Side-chain swaps in a nanobody against a Shewanella algae iron chaperone

The target, an iron chaperone from Shewanella algae or possibly one domain of it: MSNSDLKSSEVDDYISAQSADVRKVLEELRSVIWKSAPYICELMNYNIPAFALVEGGKREKQIMIAGYKKHVGFYPHPDVIEEFKNSYRASNTQKVLFNFL

The starting binder, a nanobody: QVQLVESGGGSVQPGGSLRLSCVVSGYDISKNYFGWFRQVPGKGLEWVSGIDGKNGKTYYADSVKGRFTISQDNAKNTVYLQMNSLKPEDTAMYYCAAGEMLSPLFEFMDYWGKGTQVTVSS

Predicted starting complex, target first:
Amino acid sequence: MSNSDLKSSEVDDYISAQSADVRKVLEELRSVIWKSAPYICELMNYNIPAFALVEGGKREKQIMIAGYKKHVGFYPHPDVIEEFKNSYRASNTQKVLFNFL
Amino acid sequence: QVQLVESGGGSVQPGGSLRLSCVVSGYDISKNYFGWFRQVPGKGLEWVSGIDGKNGKTYYADSVKGRFTISQDNAKNTVYLQMNSLKPEDTAMYYCAAGEMLSPLFEFMDYWGKGTQVTVSS
């Protein structure tokens, strides 16, 4: 199974529809998520981008992201969050957030 | 552990009002950011409103400004969403969430309630 089979054109379309500033942040988040876990499968959940950390993973095994008019949301599940928060606190906040997941 | 429990949903006619409550346990609301989100059937999850528990500063999506008010009661460890002048377009499952506002442009939400249904119909 190739990485192209695990990416979603619906996620591509969602991100492409955002304003330039929001799109740039979402693209960076997508990249960080792909680099931070051994398995990622993209899907739409709640009609926003989701990244399953295991094959067939449900919300509790997913990270979701969203773009809004003036900001971006990052919505990992609590089980993922605990590890991510520790990495976040150990590093420089805003710029480094995108390199820890 | 951390729990967020929404209540106050229901059915109302257009122009009506509802107040949603989010009772928080295991988490200090005076130190964290809270948000209300909703999902309209067939649409993506939408941020509605947020409150910074440390300073009480509030934030609203353009679609709800002037109609909705977020607030907190630290004594009850509870966050509220007062919804006035409700429209059919506000029909959705509403979720309370807790996390951090890392900047005015970036929110990080890690704890979520199970939601409460709001239905606005004539």

The site centers on a target strand running from Val72 to Pro76, with nearby helices (Asp21 to Leu29, Pro78, Phe100) and loops (Tyr46, Asn47, Tyr68 to His71). The binder's third hypervariable loop, CDR3, pairs its backbone with that strand, while its framework meets the loops. Numbering is sequential along each chain, not by an antibody scheme. All structures here are computed, and each change in binding reflects how a prediction rates the interface, not a measurement.

Design 1. The swap is phenylalanine in place of binder Glu107, which lies against target His71, Gly73 and Tyr75, hydrogen-bonds to Tyr75 and pairs its backbone with Val72 and Phe74. The design ranks lower than the start. It has no reliable placement on the target, so new contacts cannot be read, but a bulky, nonpolar ring may suit this spot poorly.

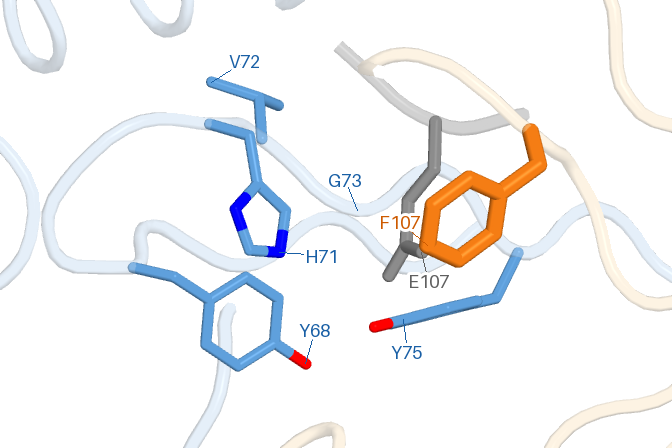
Phenylalanine in place of Glu107 near target His71 and Tyr75, with the old side chain gray, the new one orange and target residues blue. Here and below, any dashes link polar atoms that lie close in one sampled model; the discussion ignores those that don't recur across predictions.

Design 2. The binder takes isoleucine in place of Phe108, whose ring touches target Phe74, Pro76, Ile81, Phe84 and Lys85. This comes out ahead in the prediction and becomes the best design so far. Isoleucine keeps only Phe74 and Pro76, so the contacts alone do not explain the gain. Its compact, branched shape, which favors an extended backbone, may fit the strand pairing better.

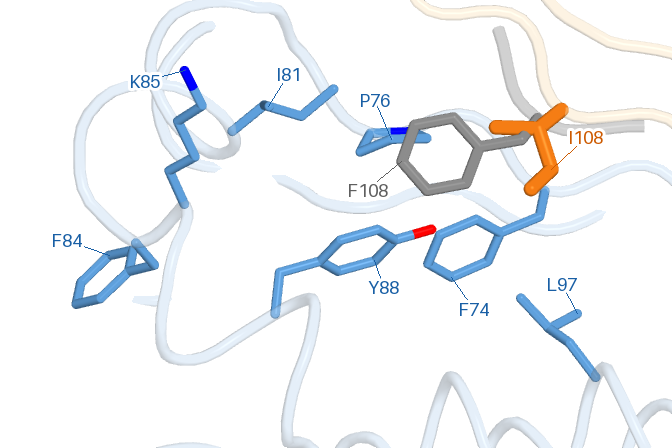
Isoleucine in place of Phe108, with target Phe74, Pro76, Ile81 and Phe84.

Design 3. This design has isoleucine in place of Leu102, tyrosine in place of Glu107 and alanine in place of Ile108. The old residues touch, respectively, target Leu101, the His71 to Tyr75 stretch, and Phe74 and Pro76. The set is predicted to be severely damaging, and the binding arrangement is uncertain. The ring at 107 recalls design 1, but no single swap can be blamed.

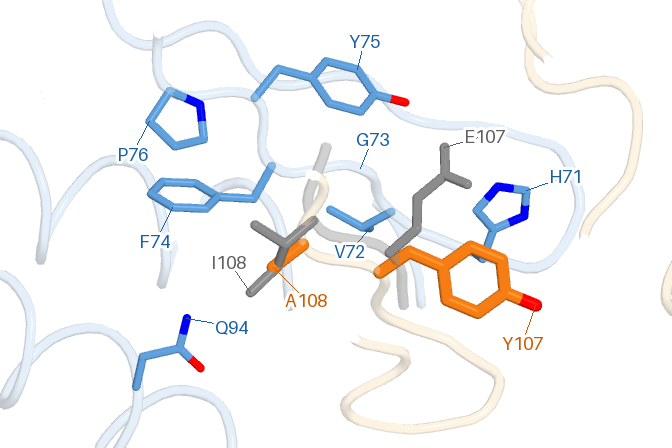
Tyrosine in place of Glu107 and alanine in place of Ile108, along target His71 to Pro76.

Design 4. Isoleucine in place of Leu102 comes with tryptophan in place of Phe106 and aspartate in place of Glu107. Leu102 touches target Leu101, Glu107 bonds to Tyr75, and Phe106 sits among Leu29, Val72, Phe74, Leu97 and Phe100. The design ranks worse than the best design so far, with no dependable placement. Tryptophan could crowd that hydrophobic pocket, or aspartate could be too short.

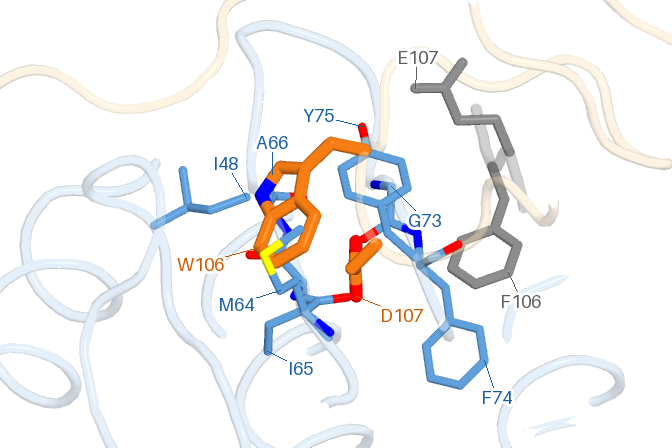
Aspartate in place of Glu107 and tryptophan in place of Phe106, overlaid on the earlier design's pose near target Gly73, Phe74 and Tyr75.

Design 5. The swaps are glutamate in place of Pro104, phenylalanine in place of Leu105 and tryptophan in place of Tyr111. Pro104 grazes target His71, Leu105 touches Phe100 and pairs its backbone with Val72, and Tyr111 rests on Pro78. Together they are predicted to strengthen binding greatly, and all carry forward in the best design so far. Phe105 keeps the backbone bond and nestles among target Asp21, Val22, Val25, Lys70, His71 and Val72. Glu104 only brushes Lys70 and His71, and Trp111 stays on Pro78. Filling the space between helix and strand is a plausible reason, though this design cannot divide the credit.

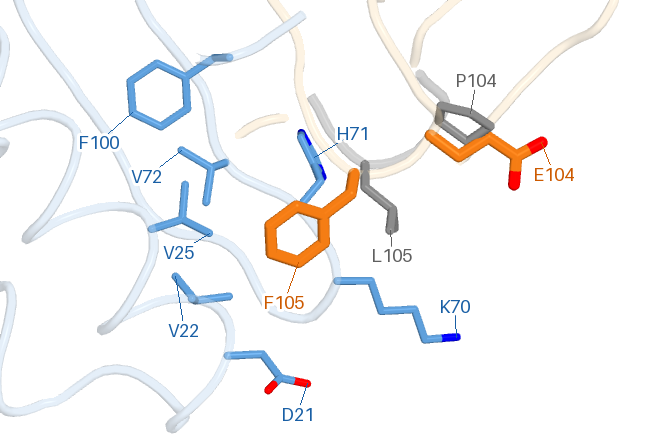
Phenylalanine in place of Leu105 and glutamate in place of Pro104, with target Val22, Val25, Lys70 and His71.

Design 6. Here the swap is arginine in place of Phe106, which contacts target Leu29, Val72, Phe74 and Phe100. It comes out behind in the prediction. Arginine leaves those partners, lying against target Leu101 and hydrogen-bonding to its backbone. A charged group is costly to bury, and the new bond apparently does not repay the lost hydrophobic contact.

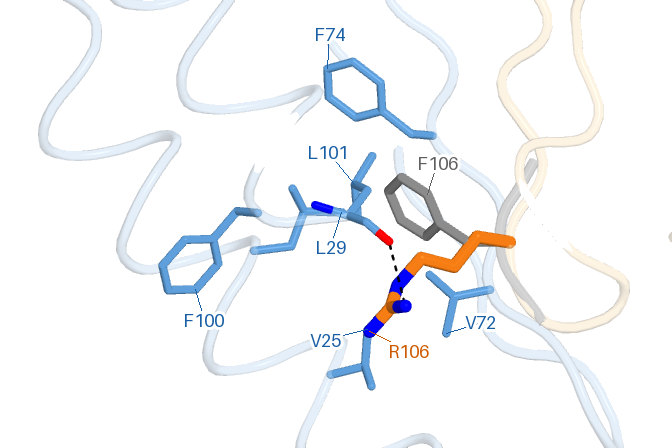
Arginine in place of Phe106, with target Leu29, Phe74, Phe100 and Leu101.

Design 7. The binder receives asparagine in place of Phe105, aspartate in place of Glu107 and valine in place of Ile108. Phe105 fills the space by target Val22 and Val25, Glu107 now hydrogen-bonds to both His71 and Tyr75, and Ile108 touches Phe74 and Pro76. The design ranks far lower. Asn105 bonds to the target's Lys70 backbone and touches Phe100 but leaves Val22 and Val25. Asp107 keeps His71 and loses Tyr75, while Val108 keeps isoleucine's partners. Backbone pairing survives, which suggests that it is not enough on its own.

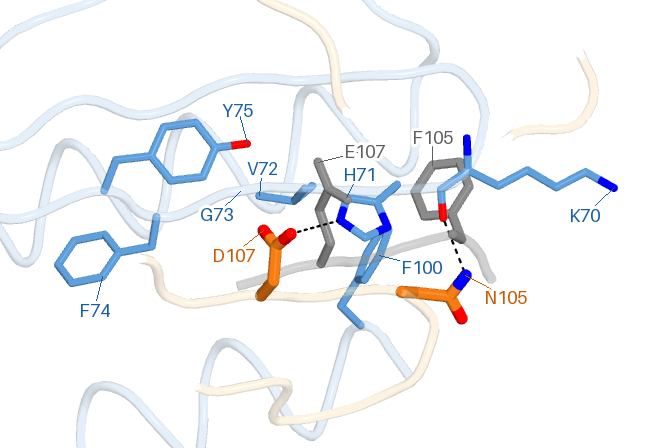
Asparagine in place of Phe105 and aspartate in place of Glu107, with target Lys70, His71, Tyr75 and Phe100.

Design 8. This design combines leucine in place of Glu104, methionine in place of Phe105 and alanine in place of Phe106. Glu104 skims target Lys70 and His71, while the two rings occupy neighboring hollows around Val72. Binding is predicted to weaken sharply, and the binder finds no trustworthy position. Losing both rings is a likely cause, although the swaps are not separated.

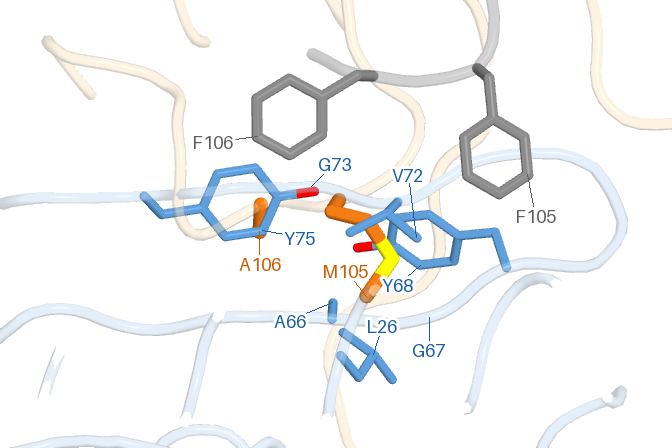
Methionine in place of Phe105 and alanine in place of Phe106, overlaid on the earlier design's pose near target Tyr68, Val72 and Tyr75.

Design 9. The only swap is glycine in place of Ile108, the residue against target Phe74 and Pro76. It ranks much worse, with no reliable complex to inspect. Glycine removes the side chain and loosens the backbone. Read alongside design 2, this suggests that position 108 benefits from moderate hydrophobic bulk, so smaller is not always better.

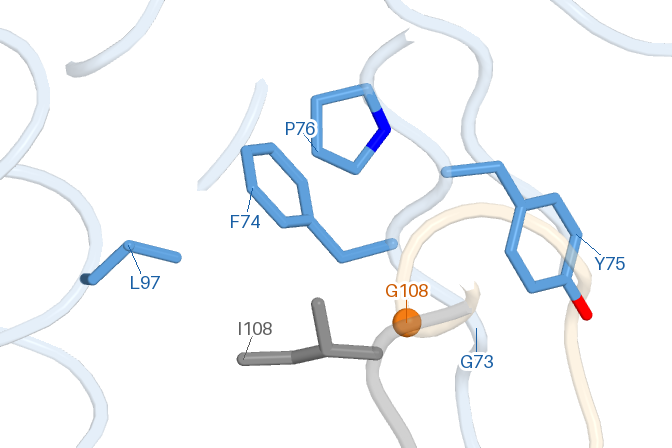
Glycine in place of Ile108, overlaid on the earlier design's pose near target Phe74 and Pro76.

Design 10. The swaps are proline in place of Phe105, asparagine in place of Phe106 and isoleucine in place of Trp111. The phenylalanines flank target Val72, and Trp111 covers Pro78. The design falls far behind in the prediction, and its placement is unresolved. Three aromatic side chains disappear at once, and proline lacks the backbone NH used in strand pairing. Any of these changes could contribute.

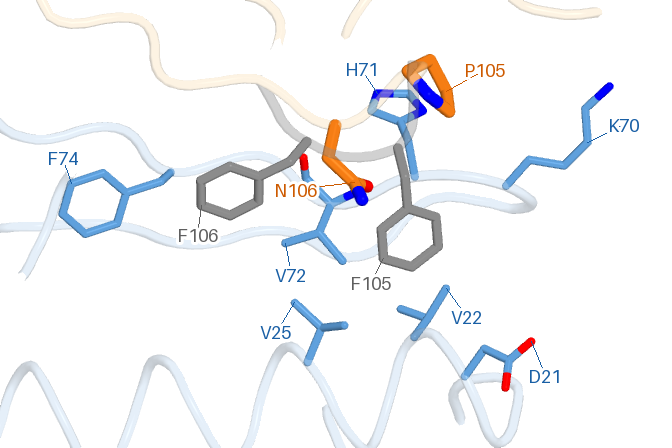
Proline in place of Phe105 and asparagine in place of Phe106, with target Val22, Val25, Val72 and Phe74.

Design 11. This design has arginine in place of Gly56, leucine in place of Phe105 and leucine in place of Met109. Gly56, in CDR2, makes no lasting target contact. Phe105 reaches target Val22 and Val25, and Met109 touches Tyr75 and pairs its backbone with Phe74. The combination is predicted to be very damaging. Arg56 also has no steady partner, and Leu109 keeps methionine's contacts. Leu105 retains only its backbone bond to Val72, while binder Phe106 loses target Phe100. The missing ring is the leading suspect, though it is not isolated.

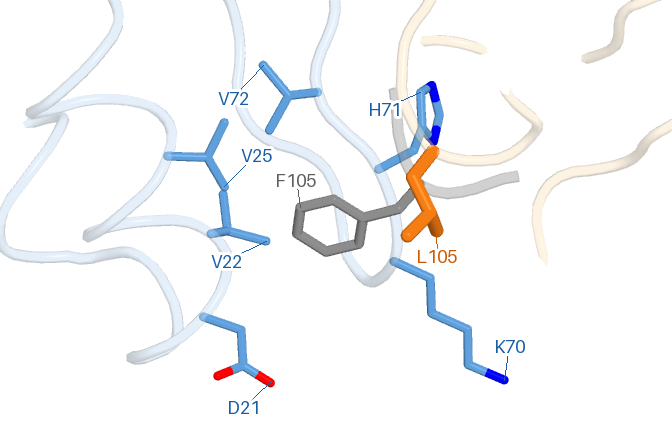
Leucine in place of Phe105, with target Asp21, Val22, Val25 and Val72.

Design 12. The binder takes threonine in place of Phe105, which spans from target Asp21, Val22 and Val25 to Lys70, His71 and Val72. The design ranks lower. Threonine keeps the backbone bond and touches target His71 and Leu101, but it misses the helix, and binder Glu107 loses its hydrogen bond to His71. This lone swap supports the idea that a large ring at 105 helps by bridging helix and strand.

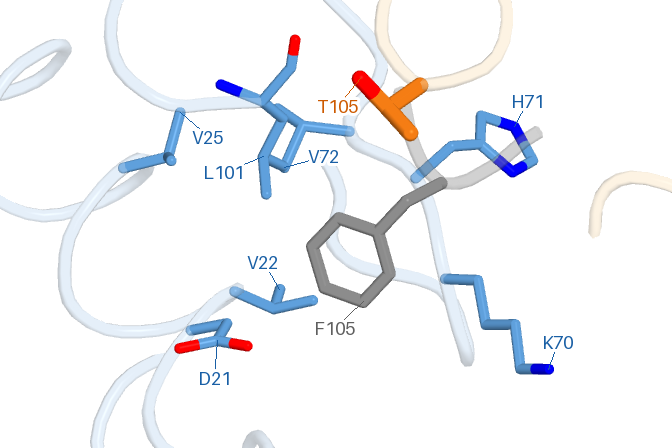
Threonine in place of Phe105, with target Val22, Val25, His71 and Leu101.

Design 13. The swap is glutamine in place of Phe106, the occupant of the pocket formed by target Leu29, Val72, Phe74 and Phe100. It is predicted to weaken binding greatly. Glutamine makes only a hydrogen bond to the target's Phe100 backbone, and binder Phe105 also loses its side-chain contact with Val22, Val25 and Val72. Like arginine, it is probably too polar for the pocket. The ring at 106 may also help seat its neighbor.

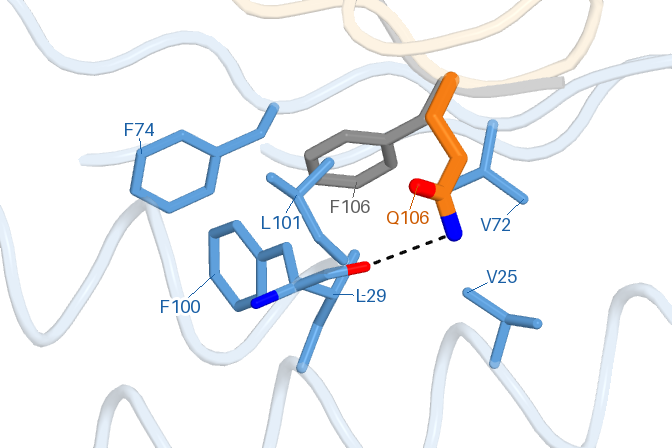
Glutamine in place of Phe106, with target Val25, Leu29, Phe74 and Phe100.

Design 14. Tyrosine in place of Phe106 joins aspartate in place of Glu107 and valine in place of Trp111. The old residues meet, in turn, the target's Leu29 pocket, His71 and Tyr75, and Pro78. The design ranks far worse and yields no dependable arrangement. A buried hydroxyl, a shorter acid or the loss of a broad ring could each be costly.

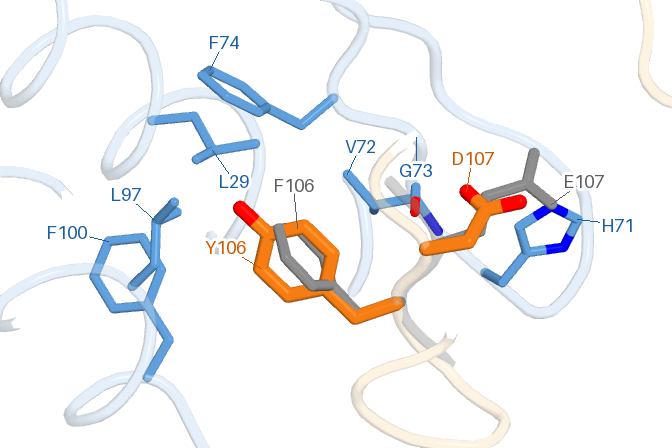
Tyrosine in place of Phe106 and aspartate in place of Glu107, with target Leu29, His71, Phe74 and Phe100.

Design 15. Here the binder has tyrosine in place of Asp110, which touches target Ile81. The swap is predicted to be advantageous and carries forward in the best design so far. Tyr110 lies against target Pro76 instead, and the binder's framework Phe37 gains contact with target Tyr68. Aromatic rings stack well on proline, so tyrosine probably suits this nonpolar patch better than a charged group does.

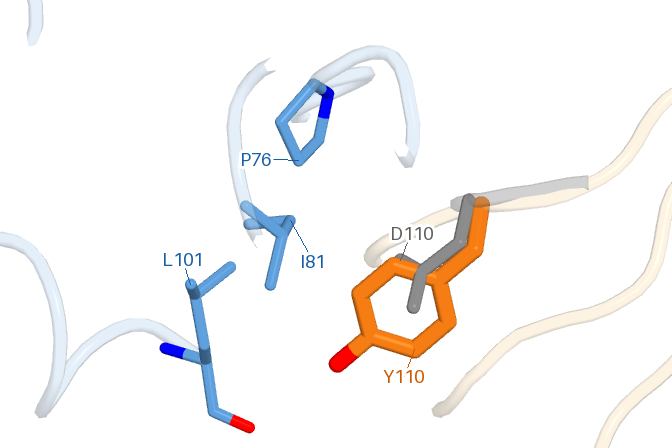
Tyrosine in place of Asp110, with target Pro76, Ile81 and Leu101.

Design 16. The swap is phenylalanine in place of Glu107, now in a binder where the glutamate touches target Gly73 and hydrogen-bonds to His71 and Tyr75. It comes out far behind in the prediction. The ring touches His71 and backbone pairing persists, but both side-chain hydrogen bonds vanish. Binder Phe37 loses target Tyr68, which bonds to the backbone of binder Leu45 instead. As in design 1, a bulky, nonpolar group seems a poor match.

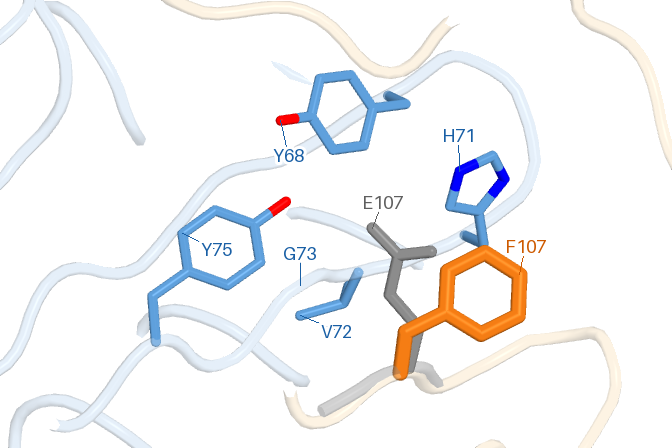
Phenylalanine in place of Glu107, with target Tyr68, His71, Gly73 and Tyr75.

Design 17. This design puts glutamine in place of Glu107, the partner of target His71 and Tyr75. The swap is predicted to be tolerated, ranking about level, and is not carried forward. Glutamine keeps the His71 hydrogen bond and backbone pairing but loses Gly73 and Tyr75, and target Tyr68 changes partners as in design 16. The charge and the Tyr75 bond therefore seem dispensable, provided a similarly sized polar side chain still engages His71.

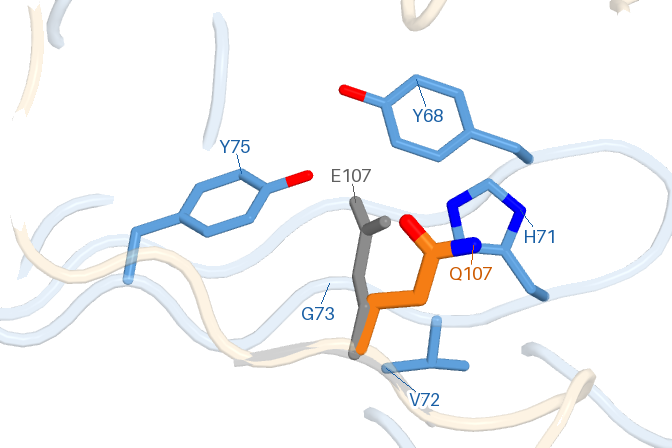
Glutamine in place of Glu107, with target Tyr68, His71 and Tyr75.

Design 18. The swap is isoleucine in place of Leu102, which in this binder only grazes target Phe100. The ranking is essentially unchanged, and leucine stays. Isoleucine touches Phe100 just as lightly, as suits a position at the rim. This hints that the other swaps drive the losses in designs 3 and 4.

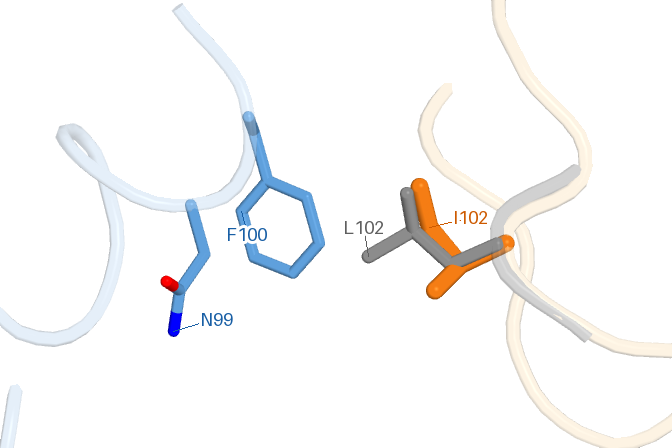
Isoleucine in place of Leu102, with target Asn99 and Phe100.

Design 15 is the best overall, ranking far higher than the start with a confidently predicted interface. It carries Glu104, Phe105, Ile108, Tyr110 and Trp111.

Its sequence: QVQLVESGGGSVQPGGSLRLSCVVSGYDISKNYFGWFRQVPGKGLEWVSGIDGKNGKTYYADSVKGRFTISQDNAKNTVYLQMNSLKPEDTAMYYCAAGEMLSEFFEIMYWWGKGTQVTVSS

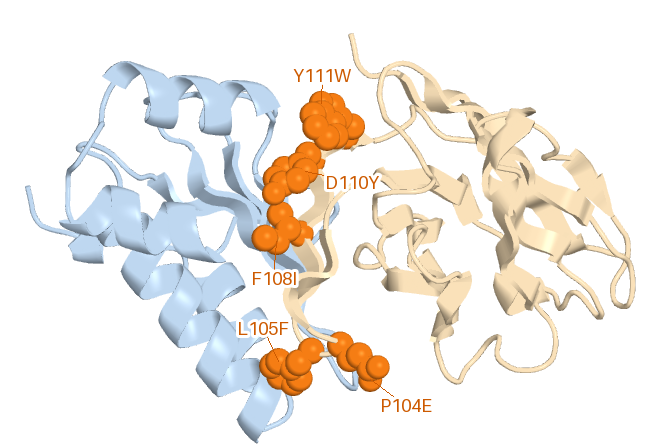
The whole final complex, with the target pale blue, the binder pale orange and the side chains that differ from the start as orange spheres.

The predictions favor a CDR3 whose backbone, at binder positions 105, 107 and 109, pairs with target Val72 and Phe74. Along it, they favor phenylalanine at 105 to reach target Val22 and Val25, and phenylalanine at 106 for the pocket of Val25, Leu29, Phe74 and Phe100. Position 107 does best with glutamate or glutamine bonding to His71, position 108 with isoleucine against Phe74 and Pro76, and position 110 with tyrosine on Pro76. Glu104 and Trp111 are never tested alone, so their value is uncertain.

The binder's framework also contributes, though no swap probes it. Phe37, Trp47 and Trp112 lie against the target's Tyr68, His71 and Tyr75 surface, Gln39, Leu45 and Tyr95 engage target Tyr46, and Asp62 forms a salt bridge with target Lys69.

The predictions argue against a small side chain at 105, a polar or charged one at 106, an aromatic ring at 107 and glycine at 108. Here, new hydrogen bonds do not appear to make up for an emptied hydrophobic pocket.